# Nanobody design against a DUF1641 domain-containing protein

The target was a DUF1641 domain-containing protein from Chloroflexota, possibly a single domain of the full protein.

Target sequence: MNEIKRQQFKKQLDQLSGPIDLLSDPNLGNLFEILQKVLDDRSLQPEEIVENLGAAVEAVQAAMPDLSGMVDTAEVAKSMLELVGELLSNLGDFSS

Starting nanobody (VHH): QVQLAESGGGLVQPGGSLRLSCSASGGTSGIILMGWYRQAPGKQRELVASIYGNPSGVTNYADSVKGRFTISRDNVEKRVYLEMNNLKPEDTAVYYCNAIDRDDDYWGQGTQVTVSS

Backbone model:
Amino acid sequence: MNEIKRQQFKKQLDQLSGPIDLLSDPNLGNLFEILQKVLDDRSLQPEEIVENLGAAVEAVQAAMPDLSGMVDTAEVAKSMLELVGELLSNLGDFSS
Amino acid sequence: QVQLAESGGGLVQPGGSLRLSCSASGGTSGIILMGWYRQAPGKQRELVASIYGNPSGVTNYADSVKGRFTISRDNVEKRVYLEMNNLKPEDTAVYYCNAIDRDDDYWGQGTQVTVSS
Repeated sequence: MNEIKRQQFKKQLDQLSGPIDLLSDPNLGNLFEILQKVLDDRSLQPEEIVENLGAAVEAVQAAMPDLSGMVDTAEVAKSMLELVGELLSNLGDFSS
Repeated sequence: QVQLAESGGGLVQPGGSLRLSCSASGGTSGIILMGWYRQAPGKQRELVASIYGNPSGVTNYADSVKGRFTISRDNVEKRVYLEMNNLKPEDTAVYYCNAIDRDDDYWGQGTQVTVSS
């Protein structure tokens, strides 16, 4: 297990907690909670991680066309989507 | 700036297949996700499929197209494809290529897909 990478992802996610709380967007809030669960629960299997994150990412993406005029919300959404992509590229590090 | 160019739309009978293509040019290094949305007349634009720009290449699909549509990418030419099989009349829409980038969201001009018996 690469604990250094896990802690790096937790730090990146924590930097988004204030913006996410301020925006009160339900899709961003749900994705944030799922990311916290994935990073905290070492017992999750890769397929569970992909399933949980996939549904939440889809919900955020479906809302993206409506966010073009909401600059702060769109920027936070992009940061979260990017973080998920990086996490999925390192998925083997979290399941062991 | 990213420029998106779509191709591959057309008229097809139910049960038929089409392959949409989207090429991205310009400053493509910041792309997080590429994908396809569609919009039928009088309906809201909906996500069809997406693929991450990073090496993981993880894909997402709307429930209505799972098992029938496949999104893929060509890393060499920065192209994204949507292979659409077993097409149904409800798939009739304008299909838009989309790139979510750190700086902005980019959209193609759209390509019409018509499925009629």

The site was a helical surface mixing hydrophobic and polar side chains. In the starting model, the binder's CDR1 lay against target K78, L81 and E82, CDR2 reached G85, L88 and S89, and CDR3 met M64, K78, S79 and E82. Framework residues covered target E58, Q61, A62 and P65. Numbering is sequential along each chain rather than by an antibody scheme.

All structures and outcomes here were computed, not measured, and real binding may differ. Each replacement was made in the binder and compared with the working design, the best one up to that point.

## Trial 1: D105L

The D105L variant was predicted to bind the target better than the starting design. In CDR3, D105 had formed a salt bridge with target K78, whereas leucine rested against target M64. The backbone hydrogen bond to K78 also passed from binder D101 to R102. A hydrophobic contact seemed to be worth more here than the charge pair, and D105L was carried forward.

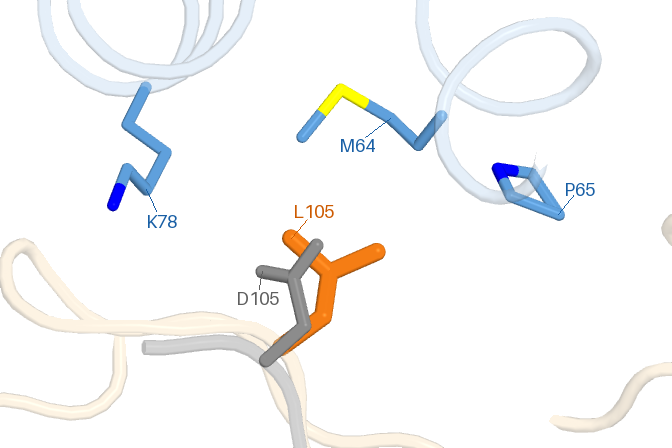
D105L with target M64, P65 and K78; in close-ups the old side chain is gray, the new one orange and target residues blue. Here and below, any dashes link polar atoms that lie close in one sampled model; the description keeps to bonds found in a majority of the models.

## Trial 2: Y52K

With Y52K, the binder was a far weaker predicted hit than the working design. Y52 in CDR2 had covered target V84, G85 and L88 and hydrogen-bonded to the backbone of L81. The lysine variant could not be placed reliably on the target. A flexible, charged chain was probably a poor substitute for a ring on this nonpolar patch.

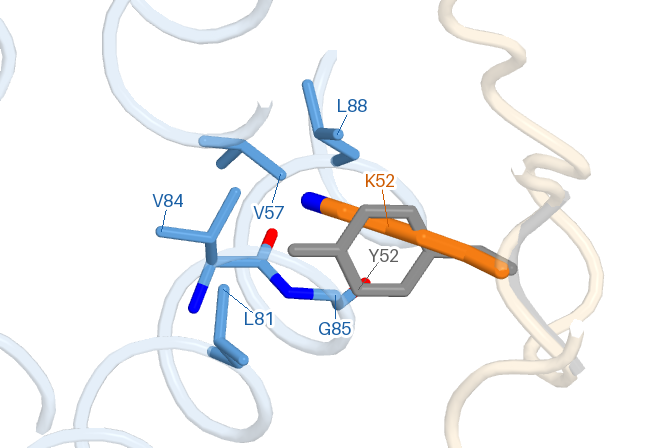
Y52K laid onto the earlier design's pose, with target V57, L81, V84, G85 and L88.

## Trial 3: I100W

Given I100W, the variant was expected to fall far short of the working design in binding. I100 in CDR3 had leaned on target K78, but with tryptophan no dependable binding arrangement emerged. The indole may have been too bulky for the space.

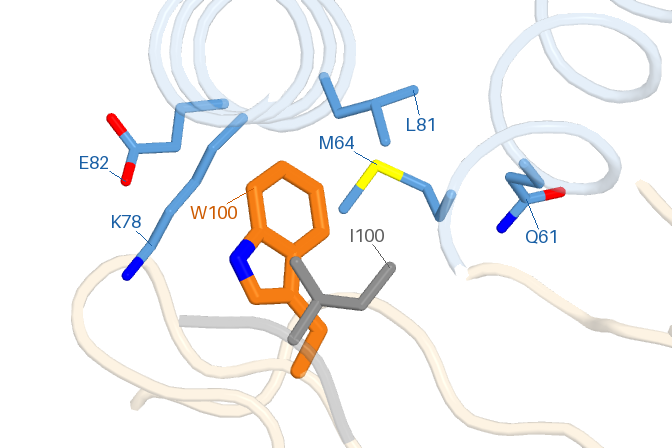
I100W with target Q61, M64, K78, L81 and E82.

## Trial 4: D103E

The D103E variant was predicted to bind about as well as the working design. D103 in CDR3 had made a backbone hydrogen bond with target K78, which glutamate only grazed. Keeping the negative charge while lengthening the side chain apparently mattered little, and D103 stayed.

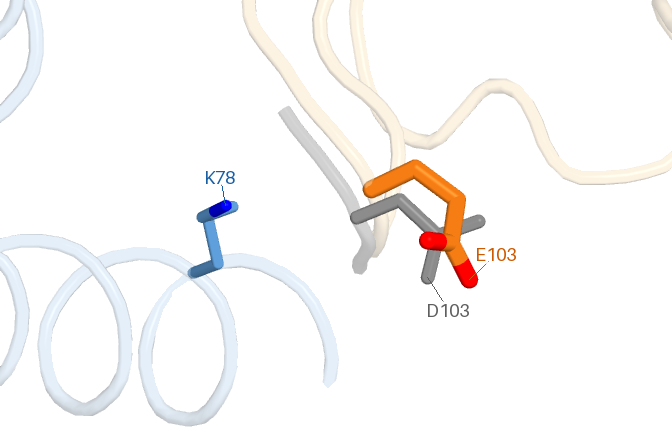
D103E with target K78.

## Trial 5: S50T

The binder carrying S50T was a weaker hit in the prediction. Threonine at this CDR2 position kept serine's hydrogen bond to target Q61 and also pressed against that residue, while binder L47 lost its contact with it. The extra methyl group may have crowded Q61, so the replacement was dropped.

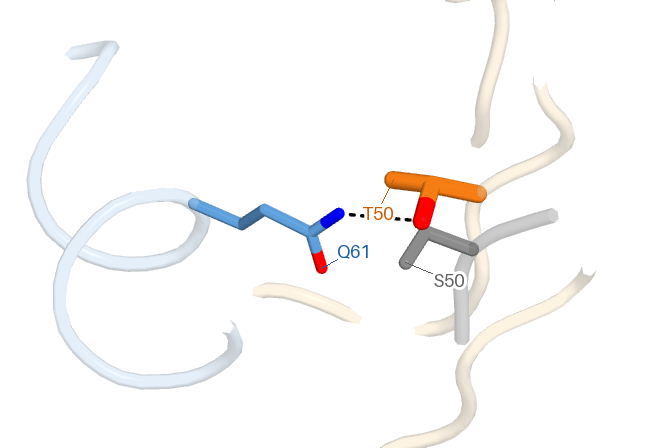
S50T with target Q61.

## Trial 6: D104G

With D104G, binding was expected to fall well below that of the working design. D104 in CDR3 had only brushed target K78, yet the glycine variant had no trustworthy placement. So faint a contact did not explain the loss, though glycine may have loosened the loop.

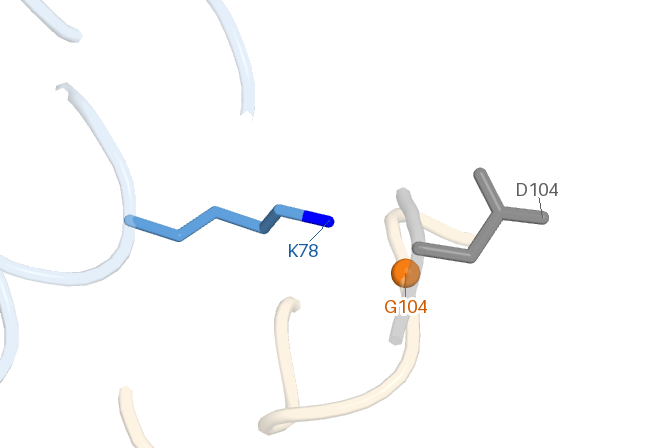
D104G laid onto the earlier design's pose, with target K78.

## Trial 7: V58F

The V58F variant was modelled as binding better. Binder V58 in CDR2 had touched target L88; phenylalanine kept that contact and also reached target V50. Elsewhere, binder R102 settled against target S79, and binder D63 came near the like-charged target E58. The wider hydrophobic contact probably outweighed any repulsion, and V58F joined D105L in the working design.

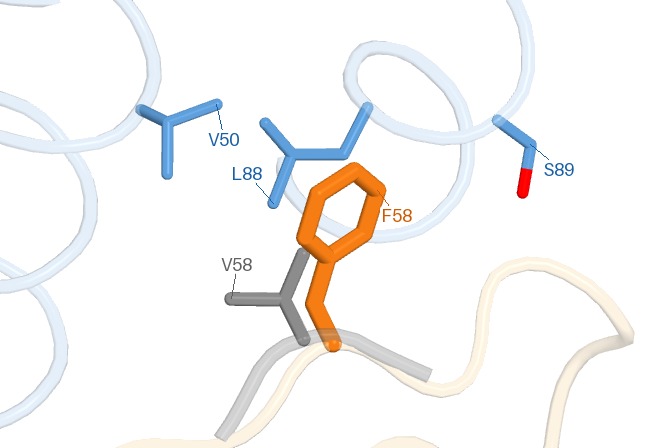
V58F with target V50, L88 and S89.

## Trial 8: G53M

G53M gave a predicted hit comparable to the working design. Neither residue at this CDR2 position held a steady contact with the target. Binder S56 gained a backbone hydrogen bond to target S89, binder D63 was no longer close to target E58, and binder R102 stopped resting on target S79. These shifts brought no net benefit, and G53 stayed.

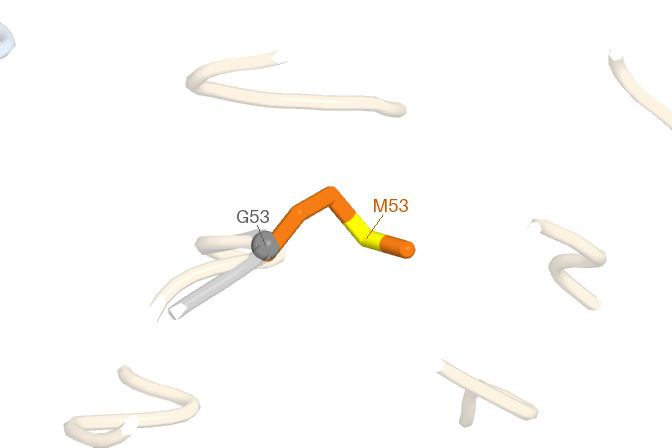
G53M, with no target residue close enough to be drawn.

## Trial 9: I31L

Given I31L, the variant was expected to trail the working design in binding. Neither isomer at this CDR1 position touched the target consistently, although binder R102 lost its packing against target S79. The contacts left the cause unclear; an indirect effect on loop shape was possible.

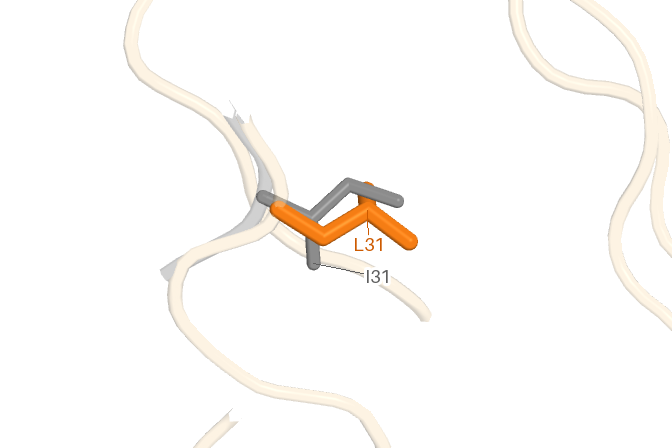
I31L, with no target residue close enough to be drawn.

## Trial 10: R102Y

The R102Y variant was predicted to bind worse. R102 in CDR3 had formed a salt bridge with target E75, a backbone hydrogen bond with K78 and a hydrogen bond with S79, while lying along S79 and E82. Tyrosine engaged only E82, by packing and a hydrogen bond. Binder D63 also ceased to be near target E58. A neutral ring probably could not replace a positive charge beside these glutamates.

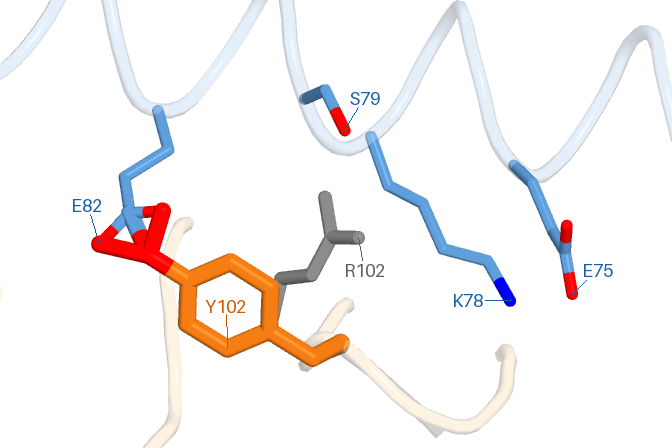
R102Y with target E75, K78, S79 and E82.

## Trial 11: L105H

With L105H, the binder was a much weaker computed hit. Histidine still lay against target M64, as leucine had, but binder R102 lost its salt bridge to target E75 and its packing on S79. The more polar ring may have suited methionine poorly and unsettled the rest of CDR3.

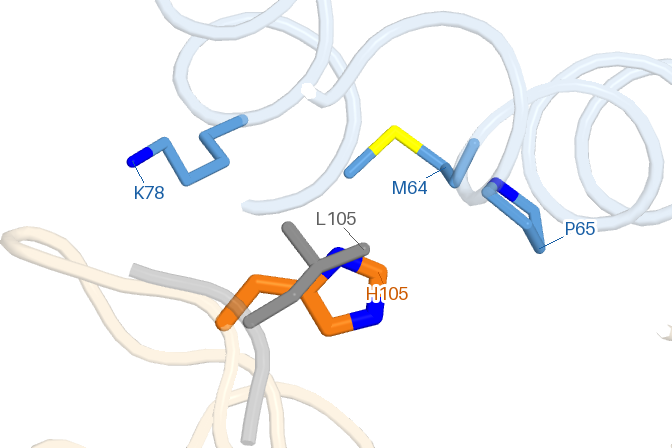
L105H with target M64, P65 and K78.

## Trial 12: R102N

Given R102N, the variant was expected to fall short of the working design in binding. Asparagine barely reached target E75 and K78 and kept none of arginine's bonds. A new hydrogen bond from binder N60 to the backbone of target G54 did not make up the difference. Together with tyrosine, this suggested a need for both reach and positive charge.

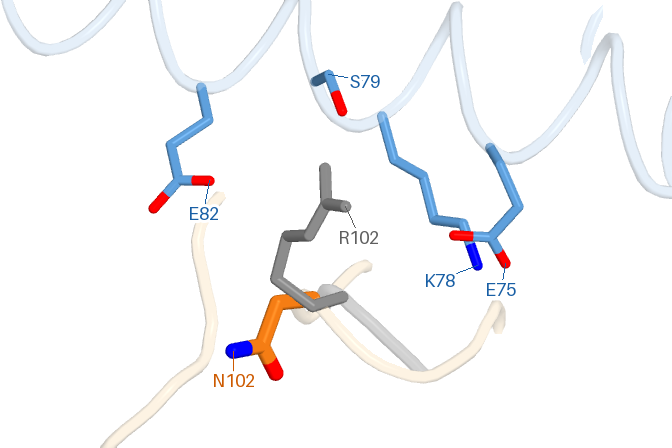
R102N with target E75, K78, S79 and E82.

## Trial 13: S50G

The S50G variant was predicted to bind better. Glycine gave up serine's hydrogen bond and hardly touched target Q61. However, binder N60 now hydrogen-bonded to Q61 and lay against target E58, while binder Y52 gained contact with target V57. Removing the side chain probably let the surfaces fit more closely, consistent with the loss from the larger threonine. S50G entered the working design.

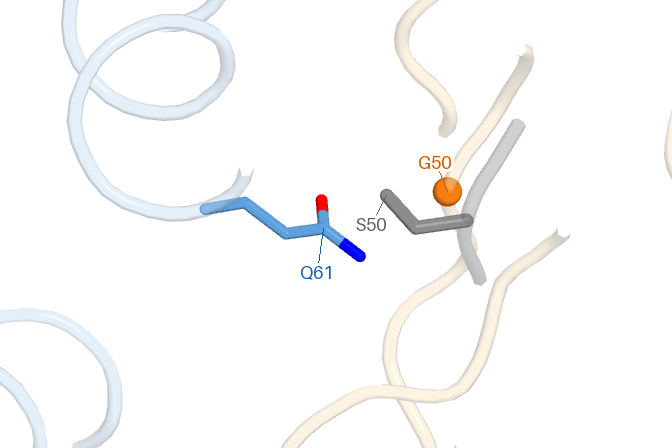
S50G with target Q61.

## Trial 14: L105N

L105N made the binder a weaker predicted hit. Leucine by now rested on both target M64 and P65, which asparagine only skimmed. As with aspartate and histidine, a polar side chain seemed less suited than leucine to this nonpolar spot.

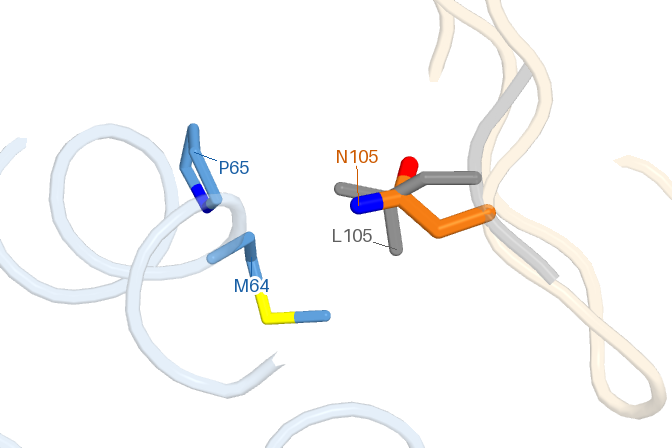
L105N with target M64 and P65.

## Trial 15: Y52I

Given Y52I, the variant was expected to bind far less well than the working design. Y52 had spanned target V57, L81, V84 and G85 and hydrogen-bonded to the L81 backbone. With isoleucine, the model found no convincing complex. Hydrophobicity alone appeared insufficient without tyrosine's broad ring and hydroxyl.

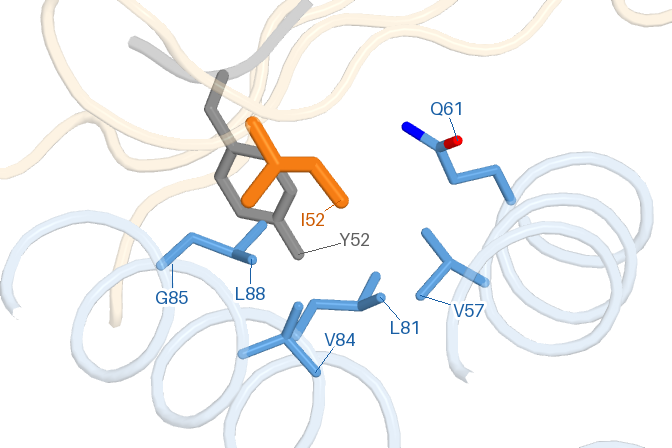
Y52I with target V57, Q61, L81, V84, G85 and L88.

## Trial 16: Y52Q

The Y52Q variant was modelled as binding far worse. Glutamine made only glancing contact with target V57, L81, V84 and G85, and the backbone hydrogen bond was gone. Binder F58 gained contact with target L53, and binder I100 and D101 engaged target K78 through packing and a backbone hydrogen bond, respectively. These gains apparently could not offset the poorly covered patch.

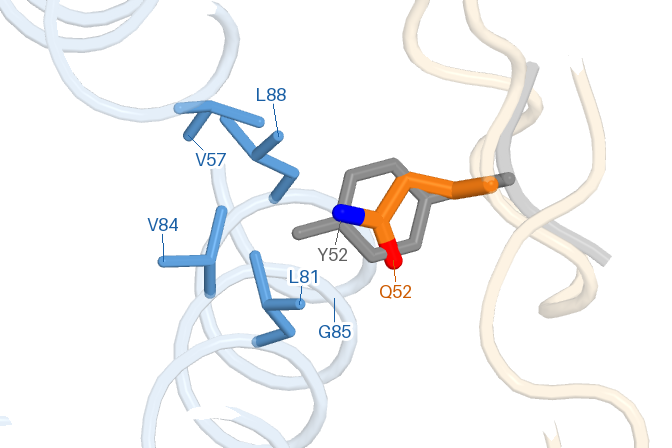
Y52Q with target V57, L81, V84, G85 and L88.

## Trial 17: Y52D

The binder with Y52D was a far weaker hit in the prediction, and its position on the target was uncertain. Aspartate was probably too short to reproduce tyrosine's packing or its bond to the target L81 backbone, and its charge would be costly to bury there.

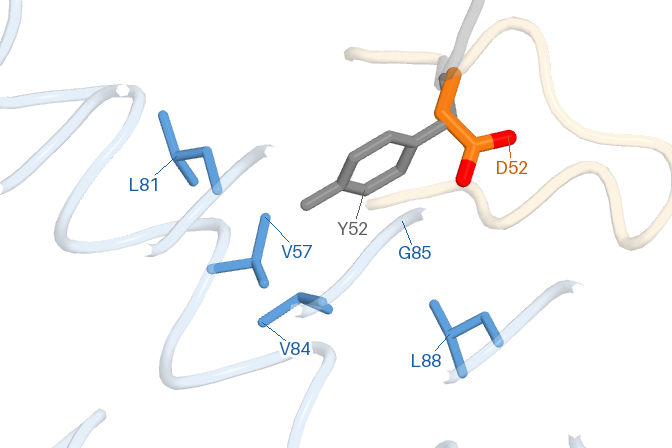
Y52D laid onto the earlier design's pose, with target V57, L81, V84, G85 and L88.

## Trial 18: S56I

With S56I, binding was expected to fall far below that of the working design. S56 in CDR2 had sat against target L88 and S89, while the isoleucine variant yielded no reliable pose. Despite the nearby leucine, a larger branched side chain may not have fitted or may have distorted the loop.

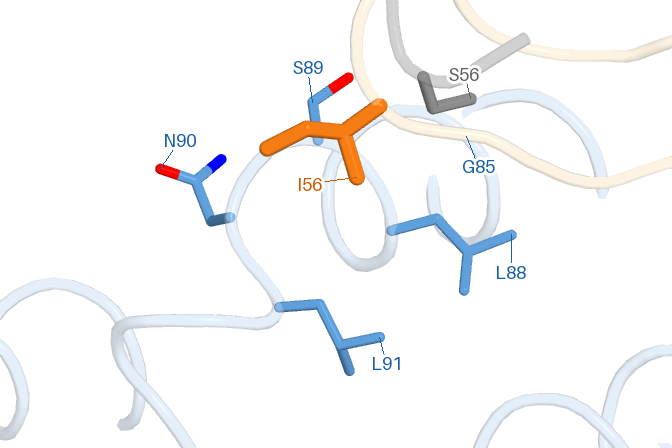
S56I laid onto the earlier design's pose, with target G85, L88, S89, N90 and L91.

## The final design and what the target favors

The best design overall was S50G/V58F/D105L. It was predicted to bind far better than the starting nanobody, with moderate confidence in the modelled interface.

Final sequence: QVQLAESGGGLVQPGGSLRLSCSASGGTSGIILMGWYRQAPGKQRELVAGIYGNPSGFTNYADSVKGRFTISRDNVEKRVYLEMNNLKPEDTAVYYCNAIDRDDLYWGQGTQVTVSS

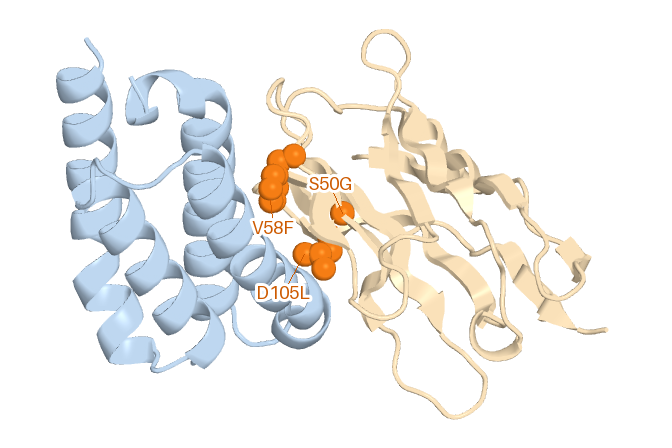
The final complex, with the target pale blue, the binder pale orange and side chains that differ from the start as orange spheres.

The predictions favored tyrosine at binder position 52, covering target V57, L81, V84 and G85 and bonding to the L81 backbone. They favored hydrophobic side chains at either end of the site: phenylalanine at binder 58 against target V50 and L88, and leucine at binder 105 against target M64 and P65. Binder 102 did best as a long, positive arginine, which finally paired with both target E75 and E82. Binder 50 did best as glycine, leaving room around target Q61. Binder I32, L33, Y37, L47, N54, N60 and W107 also contributed contacts, but their preferences went untested.

The predictions argued against replacing binder Y52, putting neutral residues at 102 or polar ones at 105, and adding bulk at 50, 56 or 100. Binder I31 and D104 were also best left alone, although they made little or no contact with the target.